The target is DegU, a transcriptional regulatory protein from Rhodobacterales, and the sequence used here may be just one domain of it.

Target sequence: MNNSKPEVLRVLIADDHAMILEMFKQFLSALPDFEALTAPDLDAALAQIDSAGPFDLVLVDLDMPGMDGIAGLSKAIDRNGGKPVGILTSNPTPHVVSETLSMGGAGIVLKTESLKNLTNEIRFMAAGGRYVPVELIDRQRVKTRENTGASLSEREMTVLALLAEGKPNREIGTDLGLAEATVKMHVKSICSKLGANNRTQAVIVARDNGIF

The binder is a minibinder of 67 residues in three helices, and it starts as: QSPEEMIDDFSRTLMKLILSGGEDAEDISDFLEALENVEKNIGKFSDDLKELFKNLMKIFEDFVDQL

Computed backbone of the complex, before any changes:
Amino acid sequence: MNNSKPEVLRVLIADDHAMILEMFKQFLSALPDFEALTAPDLDAALAQIDSAGPFDLVLVDLDMPGMDGIAGLSKAIDRNGGKPVGILTSNPTPHVVSETLSMGGAGIVLKTESLKNLTNEIRFMAAGGRYVPVELIDRQRVKTRENTGASLSEREMTVLALLAEGKPNREIGTDLGLAEATVKMHVKSICSKLGANNRTQAVIVARDNGIF
Amino acid sequence: QSPEEMIDDFSRTLMKLILSGGEDAEDISDFLEALENVEKNIGKFSDDLKELFKNLMKIFEDFVDQL
């Protein structure tokens, strides 16, 4: 193997969540030194390695069809021609970390990683490094999620006022210069913060609490 | 905060929003704040970053349609 001059790193990302695959594809395609291919399950990932691999790095999600827990990692390692394979996950455990490394996996990549860190982690693992996120140490502590009575933002107050006028989301979007999807998320945030199940109840709760 | 940092925050908060299925109030608030920050500053973005933002917004819109 010619040591250390790939012009473009070829990365295979396997996950059964299509939106997550598309996000990673968008992240990496925005950069000139990466080429990303995707697969929706382990069997598809193995077929891609056979037909278009080996890849400079393969990342496989633990929970996709065919993985059978950590055993699927071993299959991908065996198939990728001596090149690195790591785990992609949203909520890793110390057990997963230990098993990944003991199998010869390249490490663990968090799905929530910043784009800068993600690309550095990929480059590091493709060069033979082993990566484990530092925040895994802090995840040993169990925290109950606390809804501490968050106040409405300035934008949320504006959206709430328009909800109280009976305006539908599309009309609110037109009035505020926002996509309808953005308005839907503001409504969802307002409902959550007010403890309401829907927009009608949100307006009632807001009035009862003296917000208007 | 640079355009690259703003789009990184937007991308990361969008990922968290999708992973939580839109059910986590902090994830929603963080995403909406990052989105507003990009929208207010979009004039500073390169054409490449504007295209990334556009493509990520399509993913967000598809996510909302599935809720």

The site on DegU has two main patches. One is largely hydrophobic, built from M19, I20, M23, F24, F27 and L115 and bordered by the loop from K111 to S114. The other surrounds M185 with more polar residues, including R155, T182, H186, K188 and S189.

All structures and changes in binding described here come from computation, not experiment. Each candidate is made from the running best and compared with it.

Does binding survive I18->L intact? Yes, and it is predicted to improve. In the binder's first helix, I18 rests against target M19 and M23. Leucine keeps both and also reaches target I20, while binder M15 picks up target K111. The two side chains are equal in size but branch at different points, so the gain probably reflects a better fit to this hydrophobic surface. The mutation is carried forward.

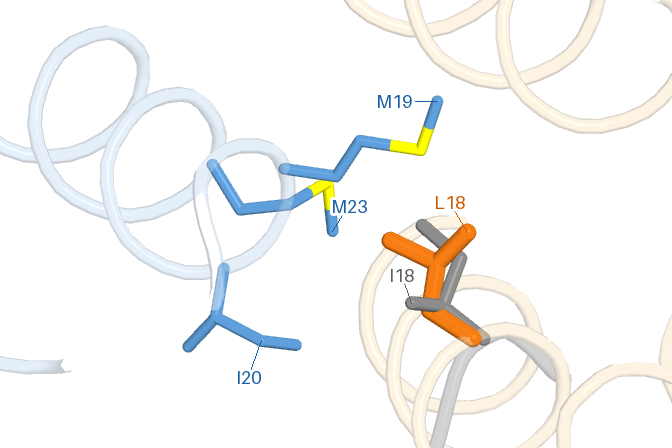
I18->L beside target M19, I20 and M23, with the old side chain gray, the new one orange and target residues blue. Dashes in these pictures mark polar contacts in a single prediction; a bond that most other predictions lack is treated as absent in the text.

Is S11->W harmful or helpful? Very helpful, according to the prediction. The small serine in the first helix touches only target F27, whereas tryptophan spreads across M23, F24, F27 and L115. Its broad ring plausibly buries hydrophobic surface that serine leaves uncovered. Elsewhere, binder L18 gains a backbone hydrogen bond to target H17 and binder I59 reaches target M19, though binder L52 leaves target Q26. W11 joins L18 in the running best.

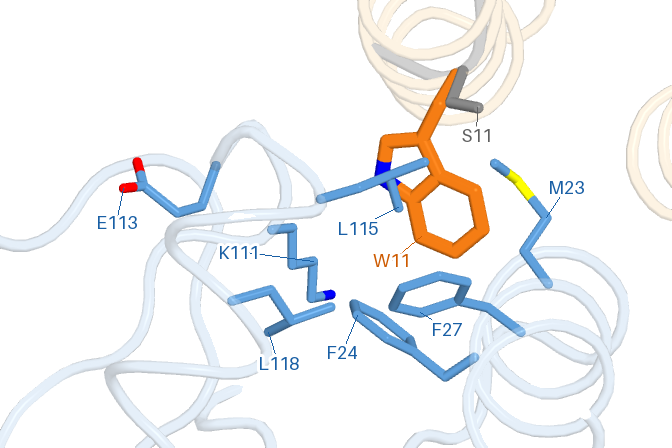
S11->W among target residues including M23, F24, F27, L115 and L118.

Would you expect the F60->Y candidate to bind less or more avidly than the running best? About equally avidly, as modelled. F60, in the binder's third helix, lies against target A181, T182 and M185. Tyrosine keeps M185 and forms a hydrogen bond to T182. Binder S29 and V64 also gain hydrogen bonds, while binder L35 loses target T182. The polar gains may simply offset the lost packing, and F60 stays.

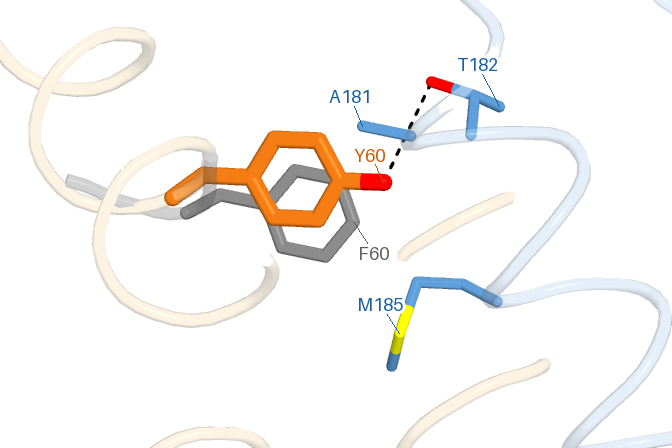
F60->Y with target A181, T182 and M185.

What's the likely effect of K40->E? No real change in binding is predicted. K40, in the binder's second helix, has no lasting contact with the target, and glutamate only grazes target R155. Opposite charges attract, but so marginal a meeting probably adds little, and hydrogen bonds from binder G22 and S29 are lost. The mutation is not kept.

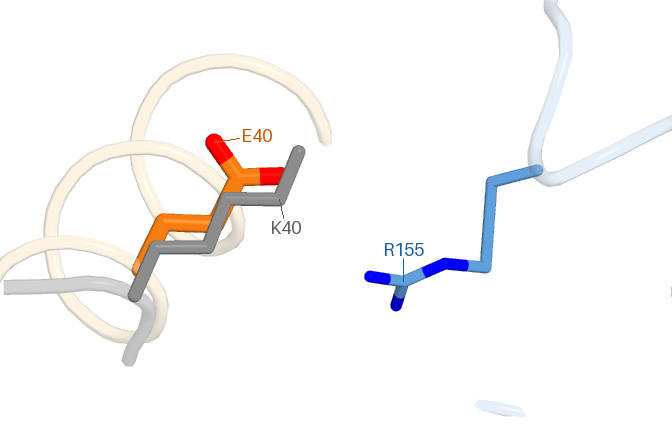
K40->E near target R155.

Does binding come through D62->K intact? Yes, the computed binding is about the same. Aspartate in the third helix just brushes target M19, and the longer lysine settles against it. That extra contact, made by a flexible, charged side chain, seems to be worth little. The running best keeps D62.

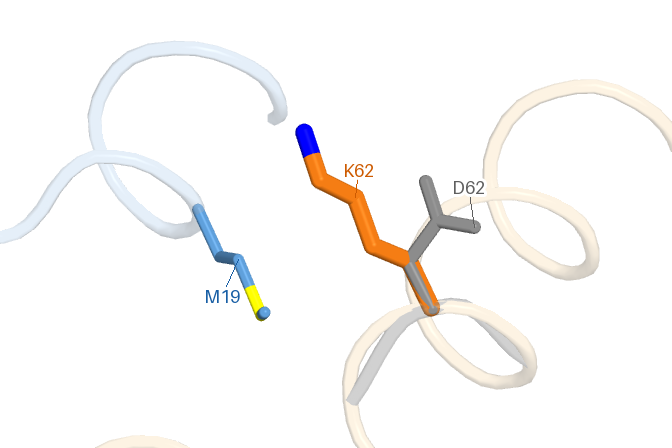
D62->K beside target M19.

Is E39->Q harmful or helpful? Neither, the prediction suggests. Both side chains only skim target L178 from the second helix, so removing the charge presumably disturbs little. Binder S29 gains a hydrogen bond to target S189 without evident benefit, and the candidate is set aside.

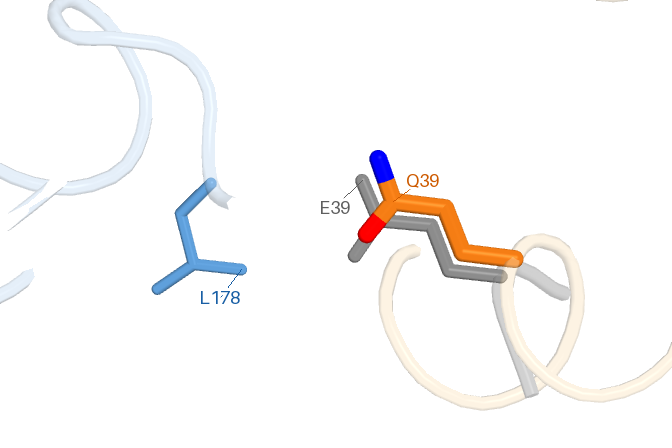
E39->Q near target L178.

Can you tell whether D8->K + L19->P + L32->Y + I59->L binds less or more avidly than the running best? Far less avidly, by prediction. In the running best, binder D8 forms a hydrogen bond to the backbone of target L115, and binder L19 meets target I20, S90 and K111. Binder L32 covers target M185 and H186, and binder I59 lies along target M19, E22 and M23.

The candidate cannot be placed reliably on the target, so its contacts are unknown. Proline may distort the first helix, and lysine cannot accept a hydrogen bond as aspartate does, but no single mutation can be blamed. None is kept.

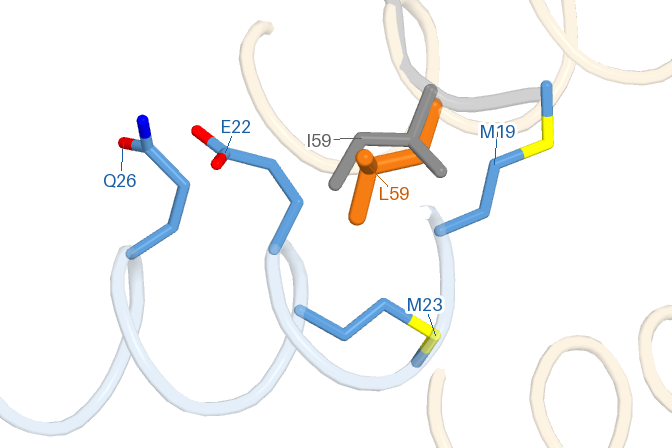
I59->L laid onto the earlier design's pose, with target M19, E22, M23 and Q26.

What's the likely effect of W11->V + L18->W + L32->T + V64->M? A large loss in predicted binding. No trustworthy arrangement of the complex emerges, leaving only the old contacts to reason from. Valine is probably too small to replace W11 across target M23, F24, F27 and L115, while tryptophan may crowd the space L18 fills. Binder L32 and V64 both touch target M185, so both patches are altered at once. The running best stands.

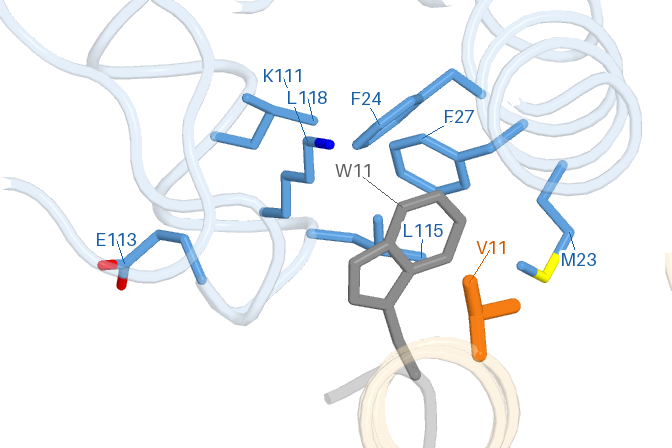
W11->V with target residues including M23, F24, F27 and L115.

Does binding survive L17->K + L32->F + E36->L + F60->G intact? No, it is predicted to weaken. Binder L17, L32 and F60, one from each helix, converge on target M185, and binder E36 makes a salt bridge with target R155. In the candidate the binder shifts, none of the new residues holds a steady contact, and contacts with target T112 and E113 fall away. Dismantling the hydrophobic cover over M185 is a plausible cause. These mutations are dropped.

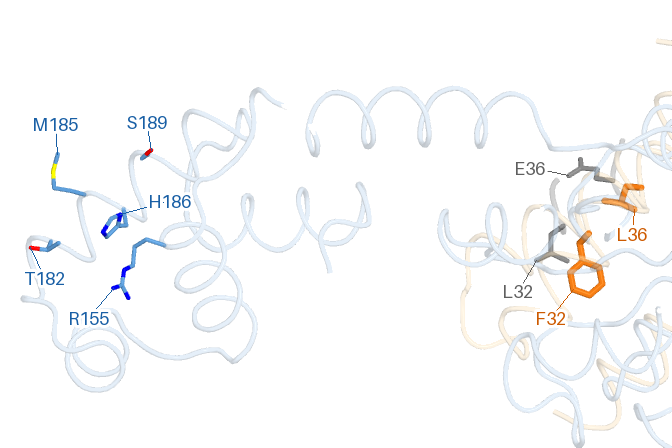
L32->F + E36->L with target R155, T182, M185, H186 and S189.

Is W11->A + M15->I + E26->G + I28->L harmful or helpful? Very harmful, as computed. Alanine retains target L115 but gives up M23, F24 and F27. Binder I15 holds the hydrophobic patch without reaching target K111 and T112, glycine removes a salt bridge to target R145, and binder L28 keeps the partners of I28. Given the effect of S11->W, losing the ring is a natural suspect, although this candidate does not isolate it. Nothing is carried forward.

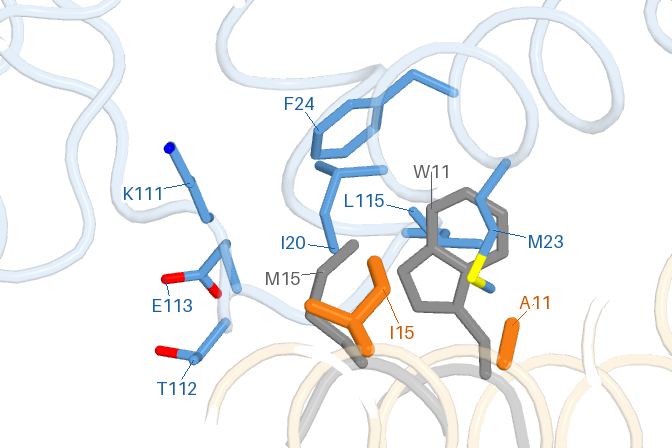
W11->A + M15->I with target residues including I20, M23, F24, K111 and L115.

Does L19->A + S29->Q + N55->S + E61->Q bind less or more avidly than the running best? It is expected to bind far less avidly. Where binder L19 nestles against target I20, S90 and K111, alanine scarcely reaches S90. The hydrogen bonds from binder S29 to target K193 and from binder N55 to target Q26 disappear, while Q61 stays against target A181. Lost packing and lost polar contacts may both contribute, and the candidate is discarded.

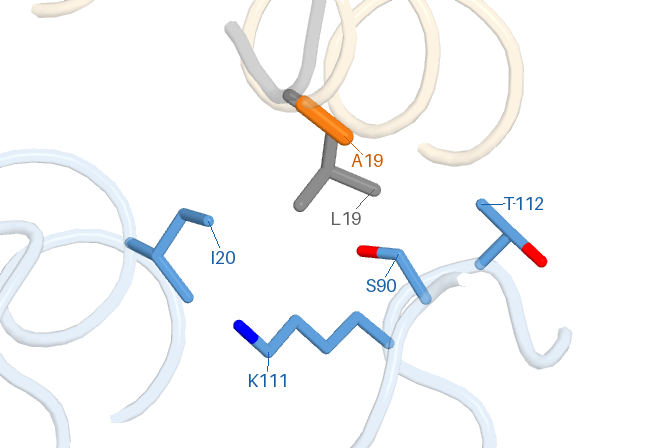
L19->A with target I20, S90, K111 and T112.

What's the likely effect of S20->A + D24->E + L35->M + L52->F? A gain in binding is predicted. Binder positions 20 and 24 make no stable target contact before or after, and M35 touches target T182 as L35 does. In the third helix, L52 meets only target F27, whereas phenylalanine spans Q26, F27, A30 and L115. Binder W11 also reaches target L118, though binder K16, L17 and L56 lose contacts.

Wider aromatic coverage of the hydrophobic patch is an attractive explanation, but F52 is not tested alone. All four mutations enter the running best.

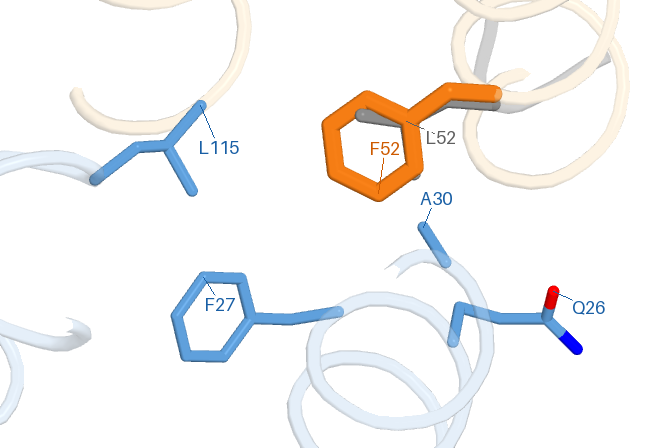
L52->F with target Q26, F27, A30 and L115.

Does binding remain intact after D30->S? Yes, essentially intact in the model. Binder D30, in the second helix, forms a salt bridge with target R145, and serine has no regular partner. Water competes well for charged groups at a protein's surface, which may be why the bridge is dispensable. With nothing gained, D30 stays.

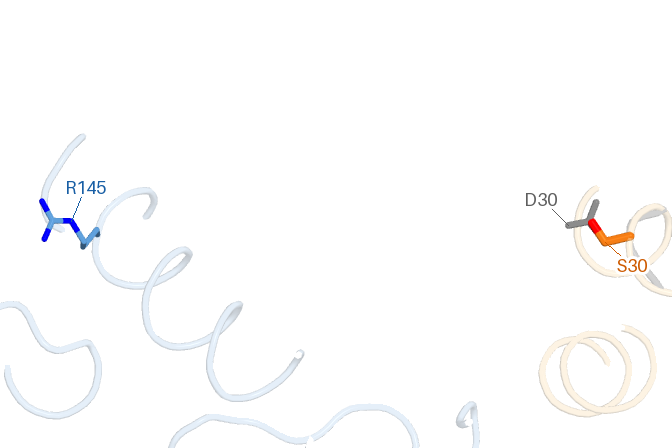
D30->S near target R145.

Is R12->F harmful or helpful? Harmful, the prediction says. From the first helix, arginine lies along target E113 and S114. Phenylalanine instead meets target T112, R139 and R141, while binder L19 loses target K111 and binder F52 loses target A30. This polar loop seems to suit a long, flexible, charged side chain better than a rigid hydrophobic ring. R12 is retained.

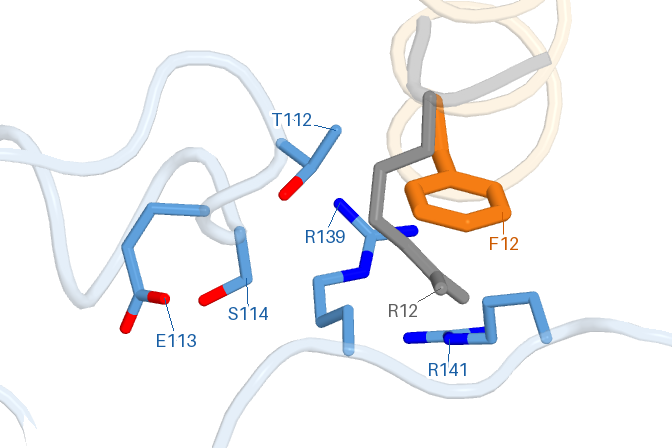
R12->F with target T112, E113, S114, R139 and R141.

Would you say the E36->S candidate binds less or more avidly than the running best? About equally avidly, by computation. Serine gives up the salt bridge from the second helix to target R155 and finds nothing in its place. That pairing apparently contributes little, and the running best is unchanged.

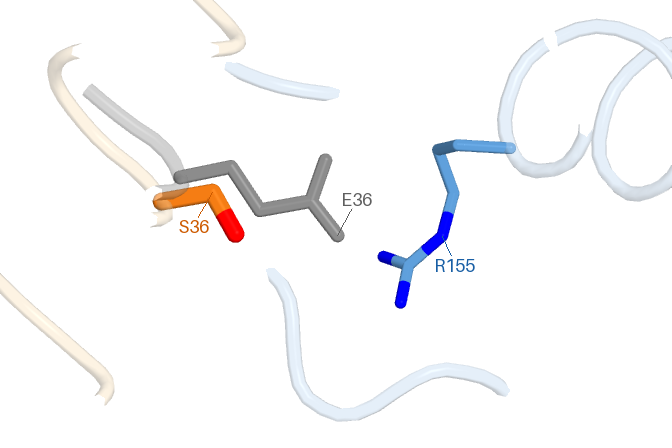
E36->S near target R155.

What's the likely effect of I7->D? A large loss in modelled binding. Binder I7 makes only glancing contact with target L115, yet the candidate has no dependable bound position, so the contacts do not explain the result. Aspartate may destabilize the first helix or put a charge in hydrophobic surroundings. I7 stays.

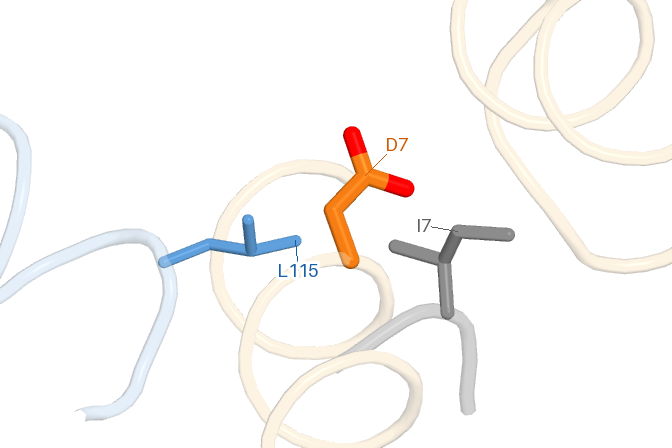
I7->D laid onto the earlier design's pose, beside target L115.

Does binding survive F60->V intact? Yes, predicted binding holds about level. The smaller valine no longer reaches target M185, and binder L67 loses it too. Meanwhile binder R12 gains a hydrogen bond to the backbone of target T112, and binder L56 regains target M23. Since tyrosine is also tolerated, position 60 seems undemanding, perhaps because other binder residues still cover M185. The mutation is not adopted.

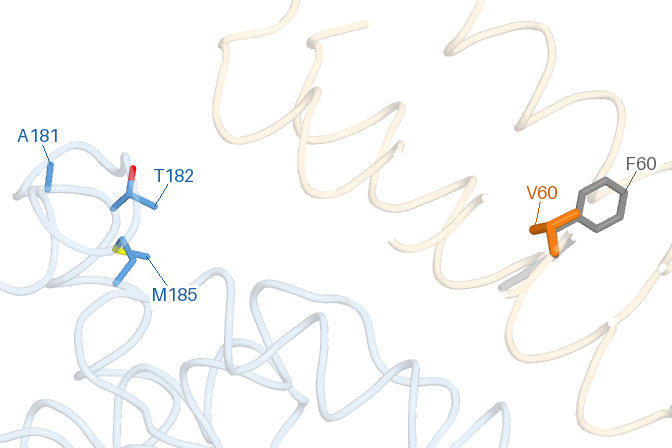
F60->V with target A181, T182 and M185.

Is E36->D harmful or helpful? Neither, as predicted. The shorter acid preserves the salt bridge to target R155. Because serine does about as well without a bridge, the tolerance probably says more about this position than about the conserved charge. E36 remains.

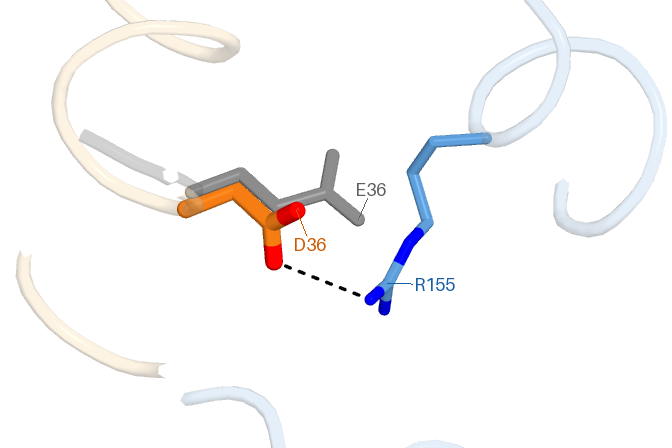
E36->D beside target R155.

The best design overall carries S11->W + I18->L + S20->A + D24->E + L35->M + L52->F. It is predicted to bind far better than the starting design, with a confidently modelled interface.

Final sequence: QSPEEMIDDFWRTLMKLLLAGGEEAEDISDFLEAMENVEKNIGKFSDDLKEFFKNLMKIFEDFVDQL

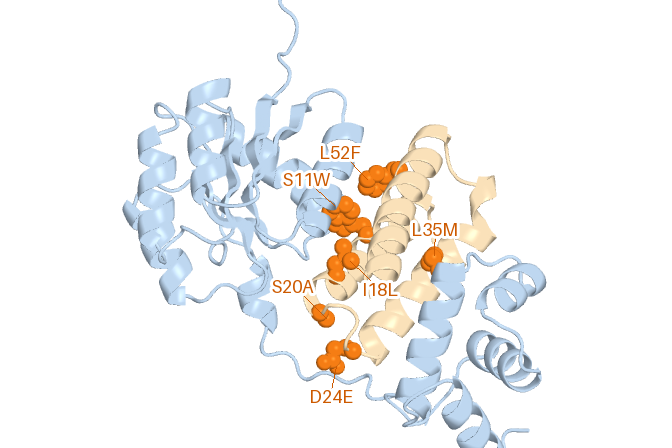
The whole final complex, with the target pale blue, the binder pale orange and side chains that differ from the start as orange spheres.

Above all, the predictions favor thorough coverage of the target's hydrophobic patch around M23, F24, F27 and L115. The clearest evidence is for a large aromatic, tryptophan, at binder position 11 and for leucine at 18. Binder M15, L19, F52 and I59 complete that surface with sizeable nonpolar side chains, though their support comes from combined mutations. Beside the target's K111 to S114 loop, the predictions prefer arginine to phenylalanine at binder position 12, and binder D8 supplies a hydrogen bond to the target backbone.

At the second patch, the favored design covers target M185 with a hydrophobic group that includes binder I28, L32 and V64, with some freedom at position 60. The salt bridges from binder D30 and E36 each appear optional, and the charge changes tried at binder positions 39, 40 and 62 bring no predicted gain. The predictions argue against aspartate at binder position 7, against combinations that shrink W11 or L19 or put proline in the first helix, and against replacing several of the residues over target M185 at once.